# Engineering a nanobody against acetolactate synthase

The target is acetolactate synthase from Rhodobacterales.

Target sequence: MHLSDVLLDNNPGELWVRFRFIAPKIGSDIGRIGYDVASVDMEHLCQTLAVTYVAKYELDAARVVISLSDRPIEFGRTSPDATQFFEAYRLEQSRCIWEGL

Starting nanobody, numbered sequentially along the chain: QVQLQESGGGLVQAGGSLRLSCAASGRTDSISFIGWFRQAPGKEREFVATIILKLNDMYYTDSVKGRFTISRDNAKNTVYLQMNSLKPDDTAVYYCAAIKRRSIVFNRAEDYNYWGQGTQVTVSS

Co-folded model of the target and the binder:
């Protein structure tokens, strides 16, 4: 799993920071990582990598979006066999508060 | 528990535009995705576009990117599909569909929990 992009998105008067990861195992036929396991990973990524990134670059981020894709995909696109998972968190006092989708 | 009602279909000449609406009612607070699929005669239902409601993220199939725009109106629980530069190949029954789960493969019909009745779009040359 590796970070592919970070997107800054000014959405109705607040900043959302989107961390996009490539996680090949979420699309595998054998040994596939399902959403329940991936959600734990996404929360961990928010709490470790995303919080650190926001602090380092002094971003006034209201929301963090973590996305996983089994393969490289352009933002706003999908392909027939792609698997993508998303989670959203509100940042409060350097803590990722799960919002759900 | 969720009802979806499409409207806005019709007959239009190639190059023309139509705007489809999908009104959602019932227990809509748990809906994560609302999107559009279409089915031409003799073909499988195919993904067109979807929106992740909480994030306002829009995803499109390649054949409609740049011509179709999905959007929403939070006040009315309504999702729209603005279809511009229509081609005869866009002729199909268009279905609104919704997912109540947080994350899944959103470009496959089998992962959508709720479906509208469909609205016919016919593009003549």
């Amino acid at each position: 799993m590796h970070l592919s992009d970070v997107l800054l998105d000014n959405n109705p008067g607040e900043l959302w920071v989107r961390f996009r990861f490539i996680a090949p195992k979420i699309g595998s036929d054998i040994g596939r990582i399902g959403y329940d396991v991936a959600s734990v990973d996404m929360e961990h990524l928010c709490q470790t990598l995303a919080v650190t990134y926001v602090a380092k670059y002094e971003l006034d981020a209201a929301r963090v979006v973590i996305s996983l894709s089994d393969r490289p995909i352009e933002f706003g696109r999908t392909s027939p066999d792609a698997t993508q998972f998303f989670e959203a968190y509100r940042l409060e006092q350097s803590r990722c508060i799960w919002e759900g989708l | 528990q969720v009802q979806l009602q499409e409207s806005g279909g019709g007959l239009v000449q190639a190059g023309g535009s139509l705007r489809l609406s999908c009104a959602a009612s019932g227990r809509t607070d748990s809906i994560s995705f609302i999107g559009w699929f279409r089915q031409a005669p003799g073909k499988e239902r195919e993904f067109v576009a979807t929106i992740i409601l909480k994030l306002n993220d829009m995803y499109y199939t390649d054949s409609v990117k740049g011509r179709f725009t999905i959007s929403r109106d939070n006040a009315k629980n309504t999702v729209y599909l603005q279809m511009n530069s229509l081609k005869p190949d866009d002729t199909a029954v268009y279905y609104c569909a919704a997912i109540k789960r947080r994350s899944i493969v959103f470009n496959r019909a089998e992962d959508y929990n709720y479906w509208g009745q469909g609205t016919q779009v016919t593009v003549s040359s």

All structures and binding effects described here come from computation, not from measurement.

## CDR2 and CDR3 across the target surface

When introduced into the binder, L55F, R102S and V105E are predicted to impair binding severely. In the parent sequence, L55 of CDR2 rests against target V65 and L101. In CDR3, R102 lies on target Y35 and W98 and forms a salt bridge with target E87, while V105 meets target T83. The variant has no reliable modelled pose, so the loss cannot be traced to one contact.

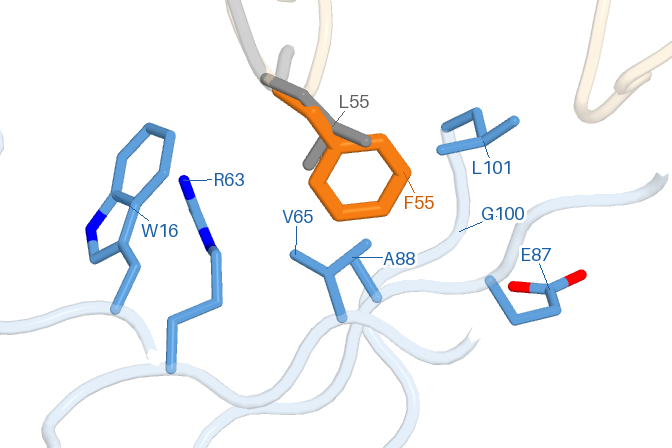
L55F is overlaid on the parent pose near target W16, V65 and L101, with the old side chain gray, the new one orange and target residues blue. Dashes in these pictures mark polar contacts in a single prediction; only those that persist from model to model count as bonds in the text.

Carrying F33Y, L55F, R102S and S103D, the binder is expected to bind far worse than the parent sequence. F33 of CDR1 only grazes target L101, and S103 lies against target Y35. The new side chains cannot be placed with confidence. This variant shares L55F and R102S with the first, which casts suspicion on the bulkier ring, the missing arginine or both.

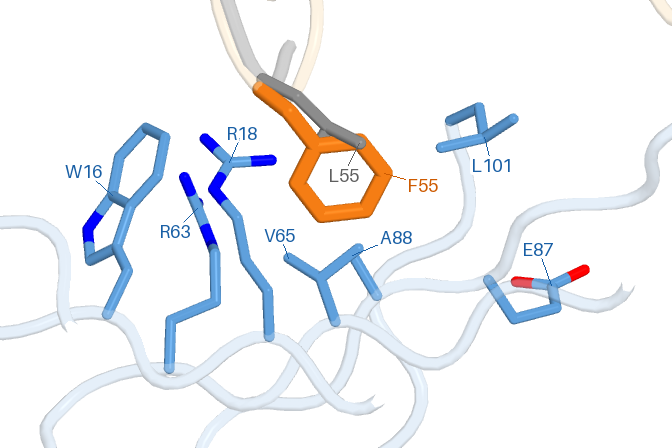
L55F is overlaid on the parent pose among target W16, R18, V65 and L101.

With S32V and V105I, the modelled association with the target seems to deteriorate. Binder S32 in CDR1 normally contacts target L101, and V105 contacts target T83. Both mutations add nonpolar bulk that may crowd these loop residues, although no dependable pose confirms this.

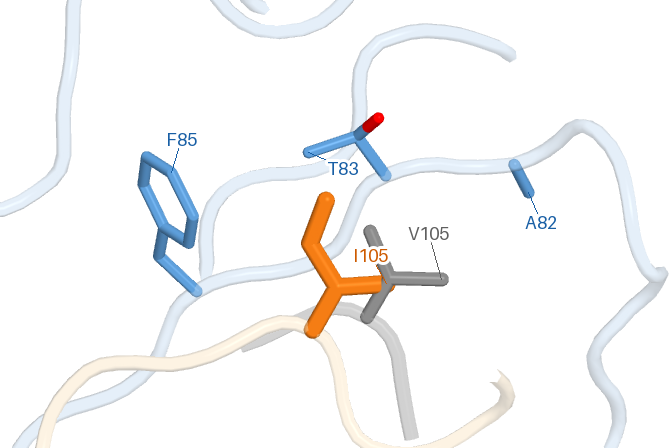
V105I is shown beside target A82, T83 and F85.

For Y59L and S103L, the predicted binding verdict is unfavorable. Y59 of CDR2 spreads its ring across target G76, R77 and F86, a surface that a branched leucine may cover poorly. Enlarging S103 beside target Y35 could also contribute, and the variant's placement is too uncertain to separate the two.

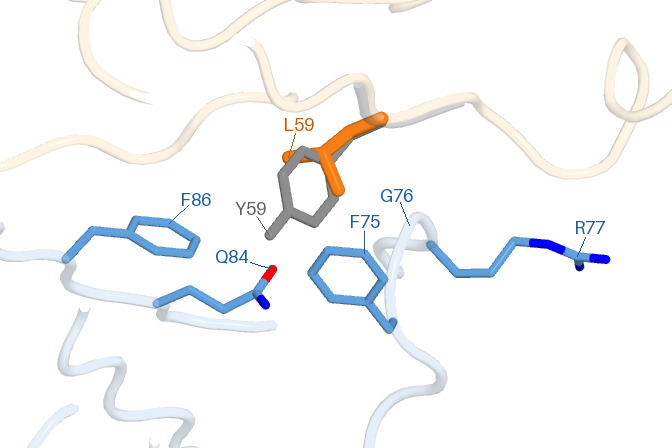
Y59L is overlaid on the parent pose beside target G76, R77 and F86.

Introducing D57N and V105I impairs predicted binding. D57 of CDR2 forms a salt bridge with target R18 but also lies near the like-charged target D9. A neutral asparagine would give up both the attraction and the repulsion, perhaps a poor trade. No clear pose emerges, however, and V105I may share the blame.

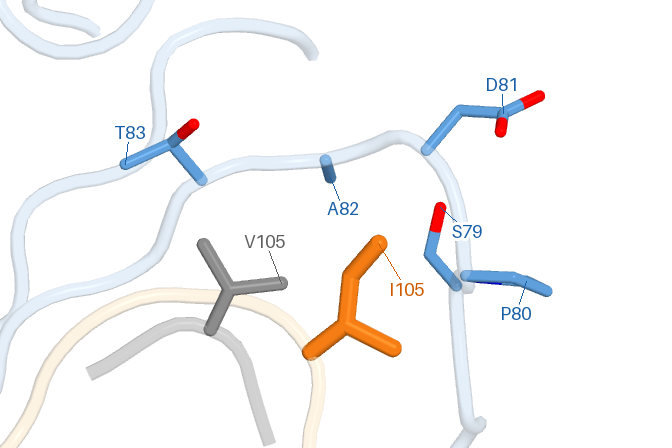
V105I appears with the target loop from S79 to T83.

Carrying L55F and S103N, the binder is computed to bind much worse than the parent sequence, which is still the starting design. The contacts of L55 with target V65 and L101, and of S103 with target Y35, give way to an uncertain pose. Since R102 is retained here, the suspicion grows that phenylalanine fits poorly at binder position 55.

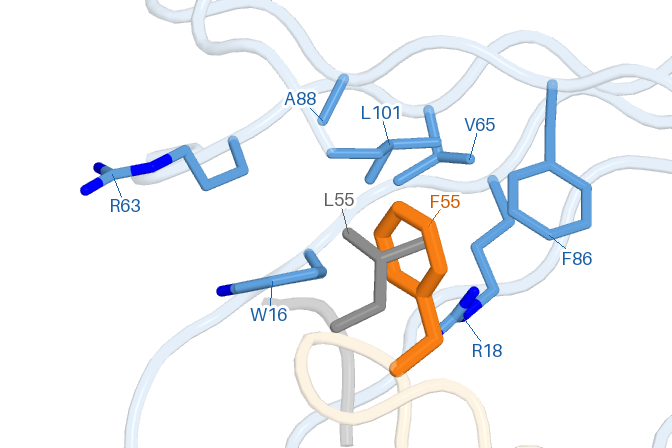
L55F is shown among target W16, V65, F86 and L101.

## CDR3 between the target's helix and loops

With R102G, I104G, V105S and F106L, the modelled association seems to improve. Binder position 102 gives up its contacts with target Y35, W98 and E87, and the glycine instead forms a backbone hydrogen bond with target L101. S105 keeps the contact with target T83 and adds a hydrogen bond to the backbone of target A82. L106 holds target T78 and F86 but loses Q84, while binder position 104 stays marginal.

Elsewhere, binder K54 stops packing against target G100, and binder Y60 loses its backbone bond to target G76. Smaller side chains may compensate by letting CDR3 settle against the target's main chain, though no single mutation can claim the gain. This variant becomes the parent sequence.

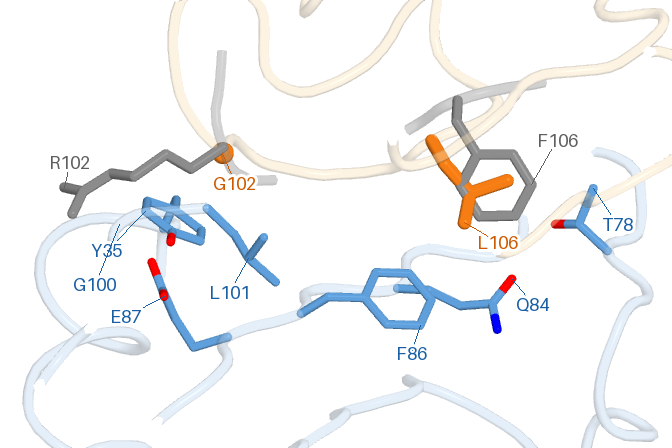
R102G and F106L are shown with target Y35, T78, F86, E87 and L101.

For Y59L, G104N, N107W and R108Y, the computed verdict on binding is strongly unfavorable. Binder N107 hydrogen-bonds to target T78 and to the backbone of target S79 and A82, a network that tryptophan is unlikely to reproduce. The variant also removes the Y59 ring and enlarges the lightly engaged G104. Any relief from removing the charge of R108 near target R32 appears insufficient, and no reliable pose results.

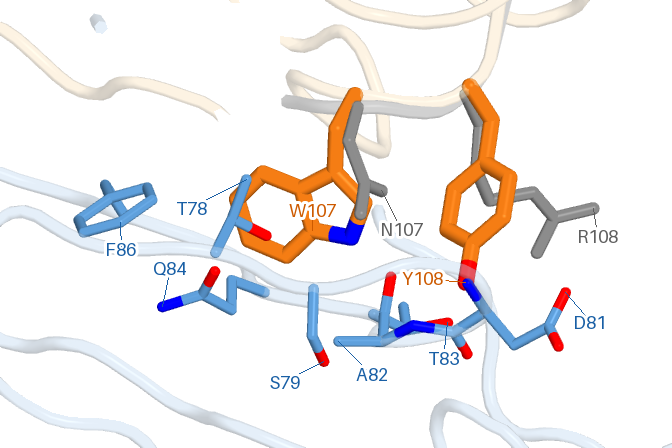
N107W and R108Y are overlaid on the parent pose near target T78, S79 and A82.

When introduced together, F33Y, S103R and E110K are predicted to improve binding. Whereas S103 only skims the target, R103 forms a salt bridge with target D36, a plausible source of the gain. Y33 brushes target F86 as its predecessor does, and K110 brings a like charge near target R32. Binder Y60 regains its bond to target G76 and S105 bonds to the backbone of target Q84, while S32 loosens from target L101. All three mutations are carried forward.

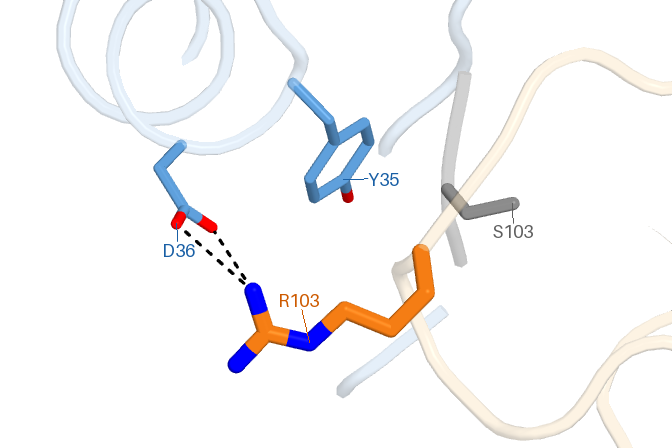
S103R is shown with target Y35 and D36.

Carrying G102I and L106E, the binder is expected to bind far worse than the new parent sequence. Isoleucine may disfavor the backbone shape that lets G102 bond to target L101. Glutamate would put a charge where L106 nestles against target T78 and F86. Without a trustworthy pose, both explanations remain inferences.

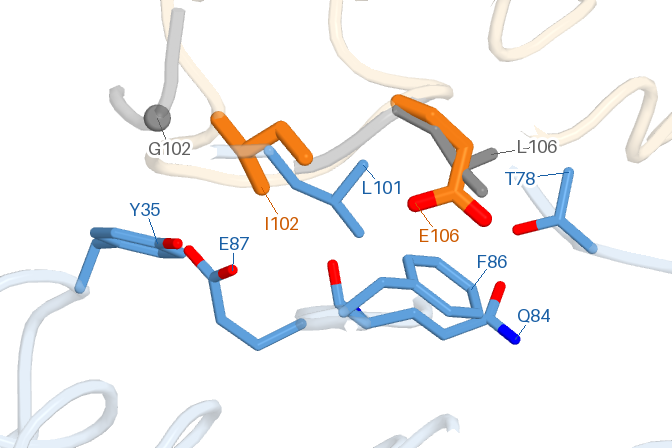
L106E and G102I are overlaid on the parent pose near target T78, F86 and L101.

## CDR2 against the target's strands and loops

With Y59M and G104M, the modelled association seems to deteriorate sharply. Flexible methionine lacks the flat face that Y59 presents to target G76, R77 and F86. G104 sits at the edge of target Q84 and F85, where a long side chain might disturb the shape of CDR3. The variant's own contacts are unresolved.

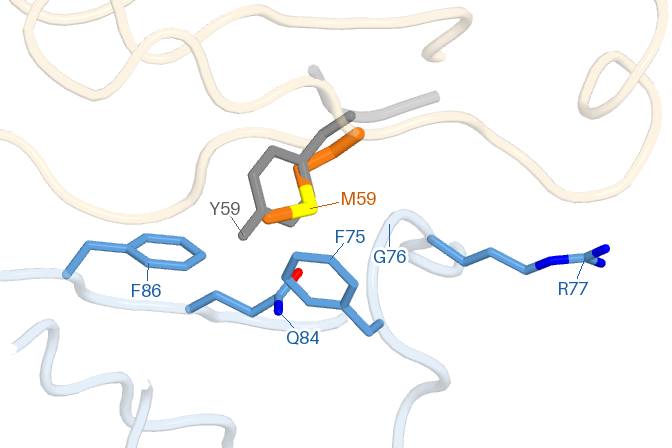
Y59M appears beside target G76, R77 and F86.

For Y33K, L55I and Y59M, the predicted binding verdict is again strongly unfavorable. In the parent sequence, L55 fits among target W16, R63, V65 and L101, where even a change in branching may matter. The variant also loses the Y59 ring and adds a charge where Y33 grazes target F86. Its pose is indefinite, and any of these changes could be responsible.

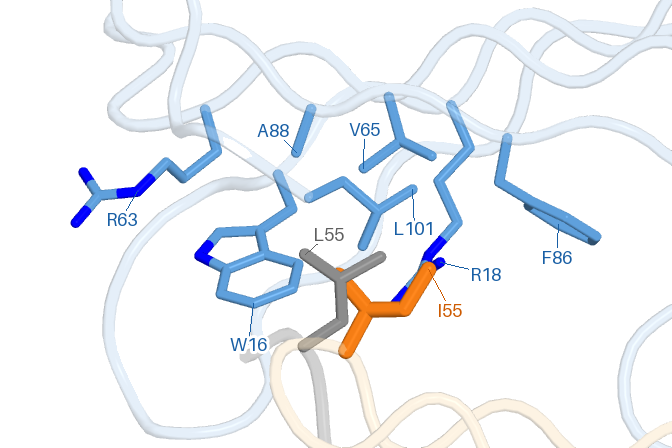
L55I is shown among target W16, R63, V65 and L101.

Introducing L55Q and L106V greatly impairs computed binding. Glutamine would bring a polar amide into the largely nonpolar surroundings of L55, and valine may be too short to reach target T78 and F86 as L106 does. Weaker hydrophobic packing is a reasonable inference, although the variant cannot be positioned reliably.

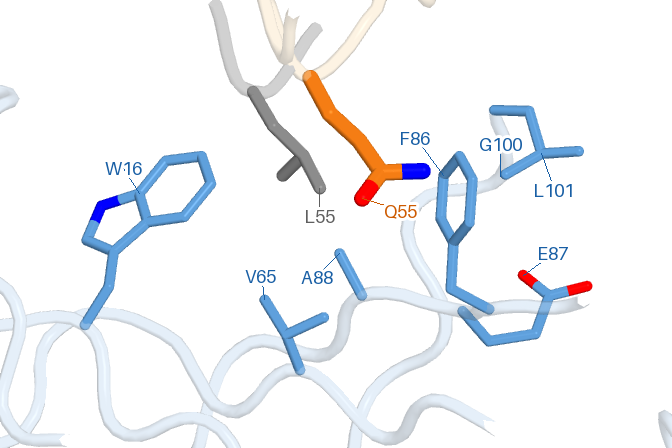
L55Q is shown near target W16, V65 and L101.

## The loops facing the target's helix and C-terminus

Carrying G102R, R103L and S105V, the binder is predicted to bind far worse than the parent sequence. R102 takes over the salt bridge to target D36, L103 lies against target Y35, F86 and L101, and V105 meets target T83. Gone are the hydrogen bonds from G102 and S105 to the backbone of target L101 and Q84, respectively. The added packing apparently cannot replace those bonds or the loop shape that supports them.

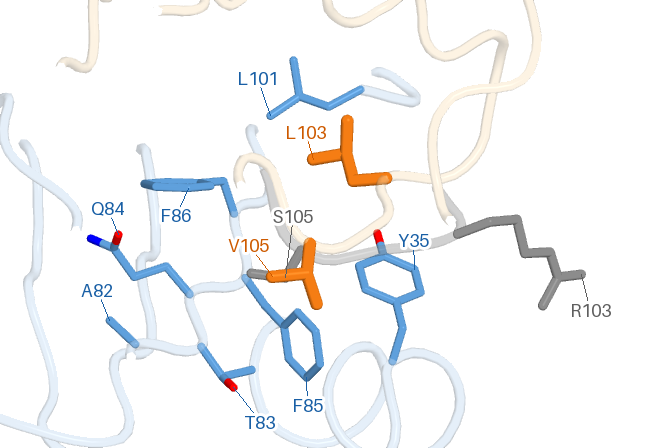
S105V and R103L are shown with target Y35, T83, F86 and L101.

With S32D and R101Y, the computed association seems to weaken. D32 engages target L101 more closely than the serine does, but Y101 makes no lasting contact, whereas R101 rests on target G100 and bonds to its backbone. The variant also loses the contacts of binder L55, Y60 and D62 with target R63, G76 and R77, respectively. These losses probably outweigh new packing between binder R103 and target Y35.

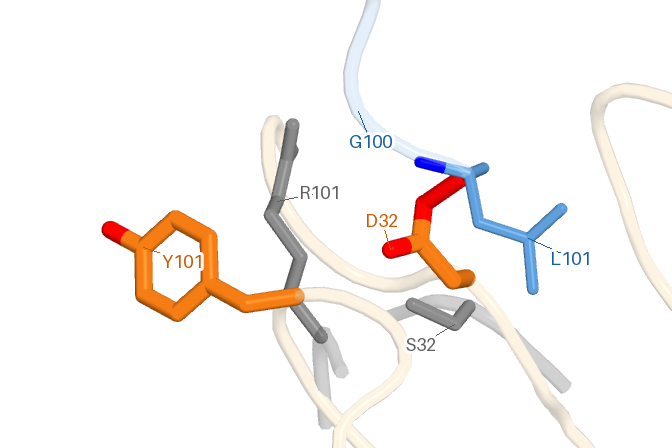
R101Y and S32D appear beside target G100 and L101.

## The periphery and the CDR2 patch

For I31L and I99M, the predicted binding verdict is favorable. Neither binder position, 31 in CDR1 or 99 in CDR3, touches the target steadily before or after mutation, so direct contacts do not explain the result. Binder I52 gains packing against target L101, which may reflect a small adjustment of the loops. Both mutations join the parent sequence.

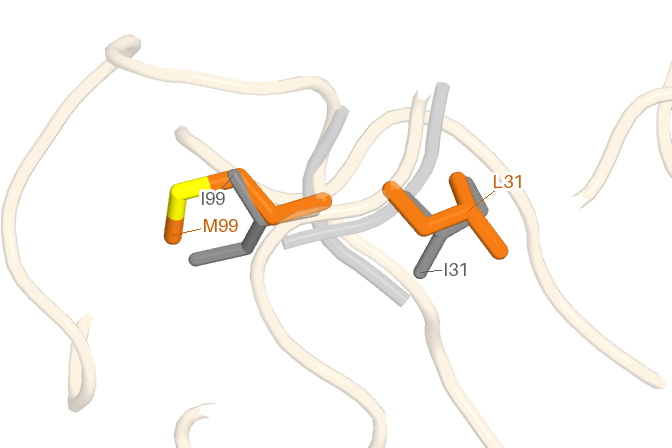
I31L and I99M are shown with no target residue close enough to draw.

When introduced into this binder, L55D and R108Q are expected to impair binding severely. Aspartate would place a charge against target W16, V65 and L101, where shedding its water is likely to be costly. R108 of CDR3 now hydrogen-bonds to target T83 and the backbone of target A82, which the shorter glutamine may not reach. No convincing pose is found.

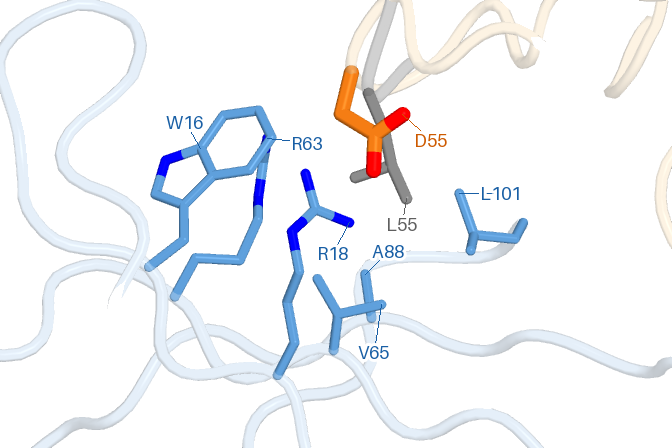
L55D is overlaid on the parent pose among target W16, R63, V65 and L101.

Carrying Y33H, L55M, D57N and R101Q, the binder is modelled as binding much worse than the parent sequence. Y33 has only a glancing contact with target F86, but the other mutations alter the L55 packing, remove the charge that pairs with target R18, and replace the arginine lying on target G100 and L101. The pose is uncertain, and the individual costs cannot be separated.

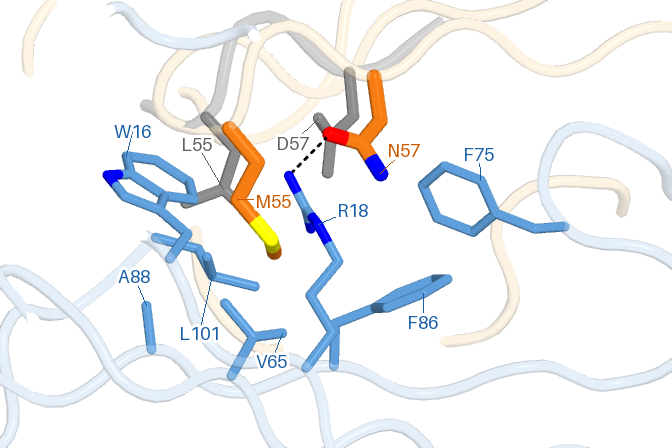
L55M and D57N are shown with target W16, R18, V65 and L101.

With K100P and D111S, the predicted association seems to improve. Neither CDR3 position has a persistent target contact in either sequence, so the contacts offer no explanation. Proline might stiffen the loop in a useful shape, but its effect is not isolated from that of D111S. Both mutations are kept.

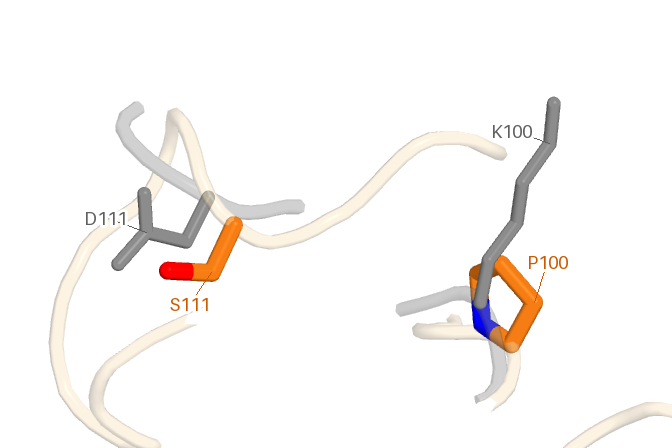
K100P and D111S are shown with no target residue near enough to include.

## The whole interface

This last variant is the best overall, with far better predicted binding than the starting design. It carries I31L, F33Y, I99M, K100P, R102G, S103R, I104G, V105S, F106L, E110K and D111S.

Final sequence: QVQLQESGGGLVQAGGSLRLSCAASGRTDSLSYIGWFRQAPGKEREFVATIILKLNDMYYTDSVKGRFTISRDNAKNTVYLQMNSLKPDDTAVYYCAAMPRGRGSLNRAKSYNYWGQGTQVTVSS

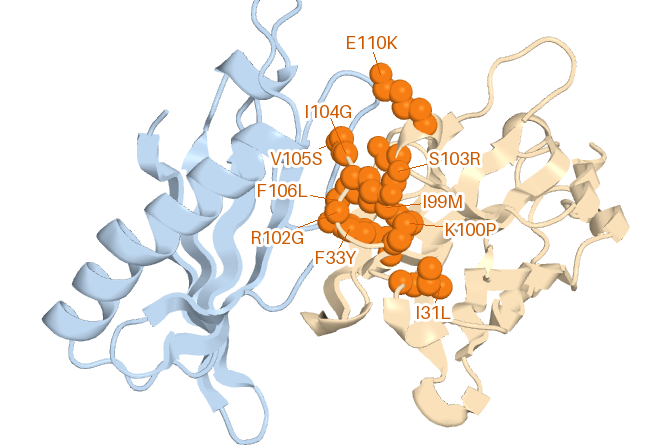
The final complex shows the target in pale blue and the binder in pale orange, with side chains that differ from the start as orange spheres.

Because every variant combines mutations, the preferences of single positions are inferences. The predictions favor keeping CDR2 and the adjoining framework intact. This means leucine at binder position 55 against target W16, R63, V65 and L101, an aromatic ring at 59 over target G76, R77 and F86, and a nonpolar residue at 52 against target F86 and L101. Acidic residues at binder positions 57 and 62 pair with target R18 and R77, while binder K54 and Y60 hydrogen-bond to the target's main chain.

In CDR3, the predictions favor glycine at 102 and serine at 105 for bonding to the target backbone, a small residue at 104, and leucine at 106 against target T78 and F86. Binder N107 and R108 supply hydrogen bonds to the target loop from T78 to A82. Arginine at 103 accompanies a gain, although its salt bridge is not among the final design's contacts.

The predictions disfavor variants that reshape L55 or make it polar, replace the Y59 ring, neutralize D57, shorten or charge L106, or add bulk at binder positions 102, 104, 105 and 107.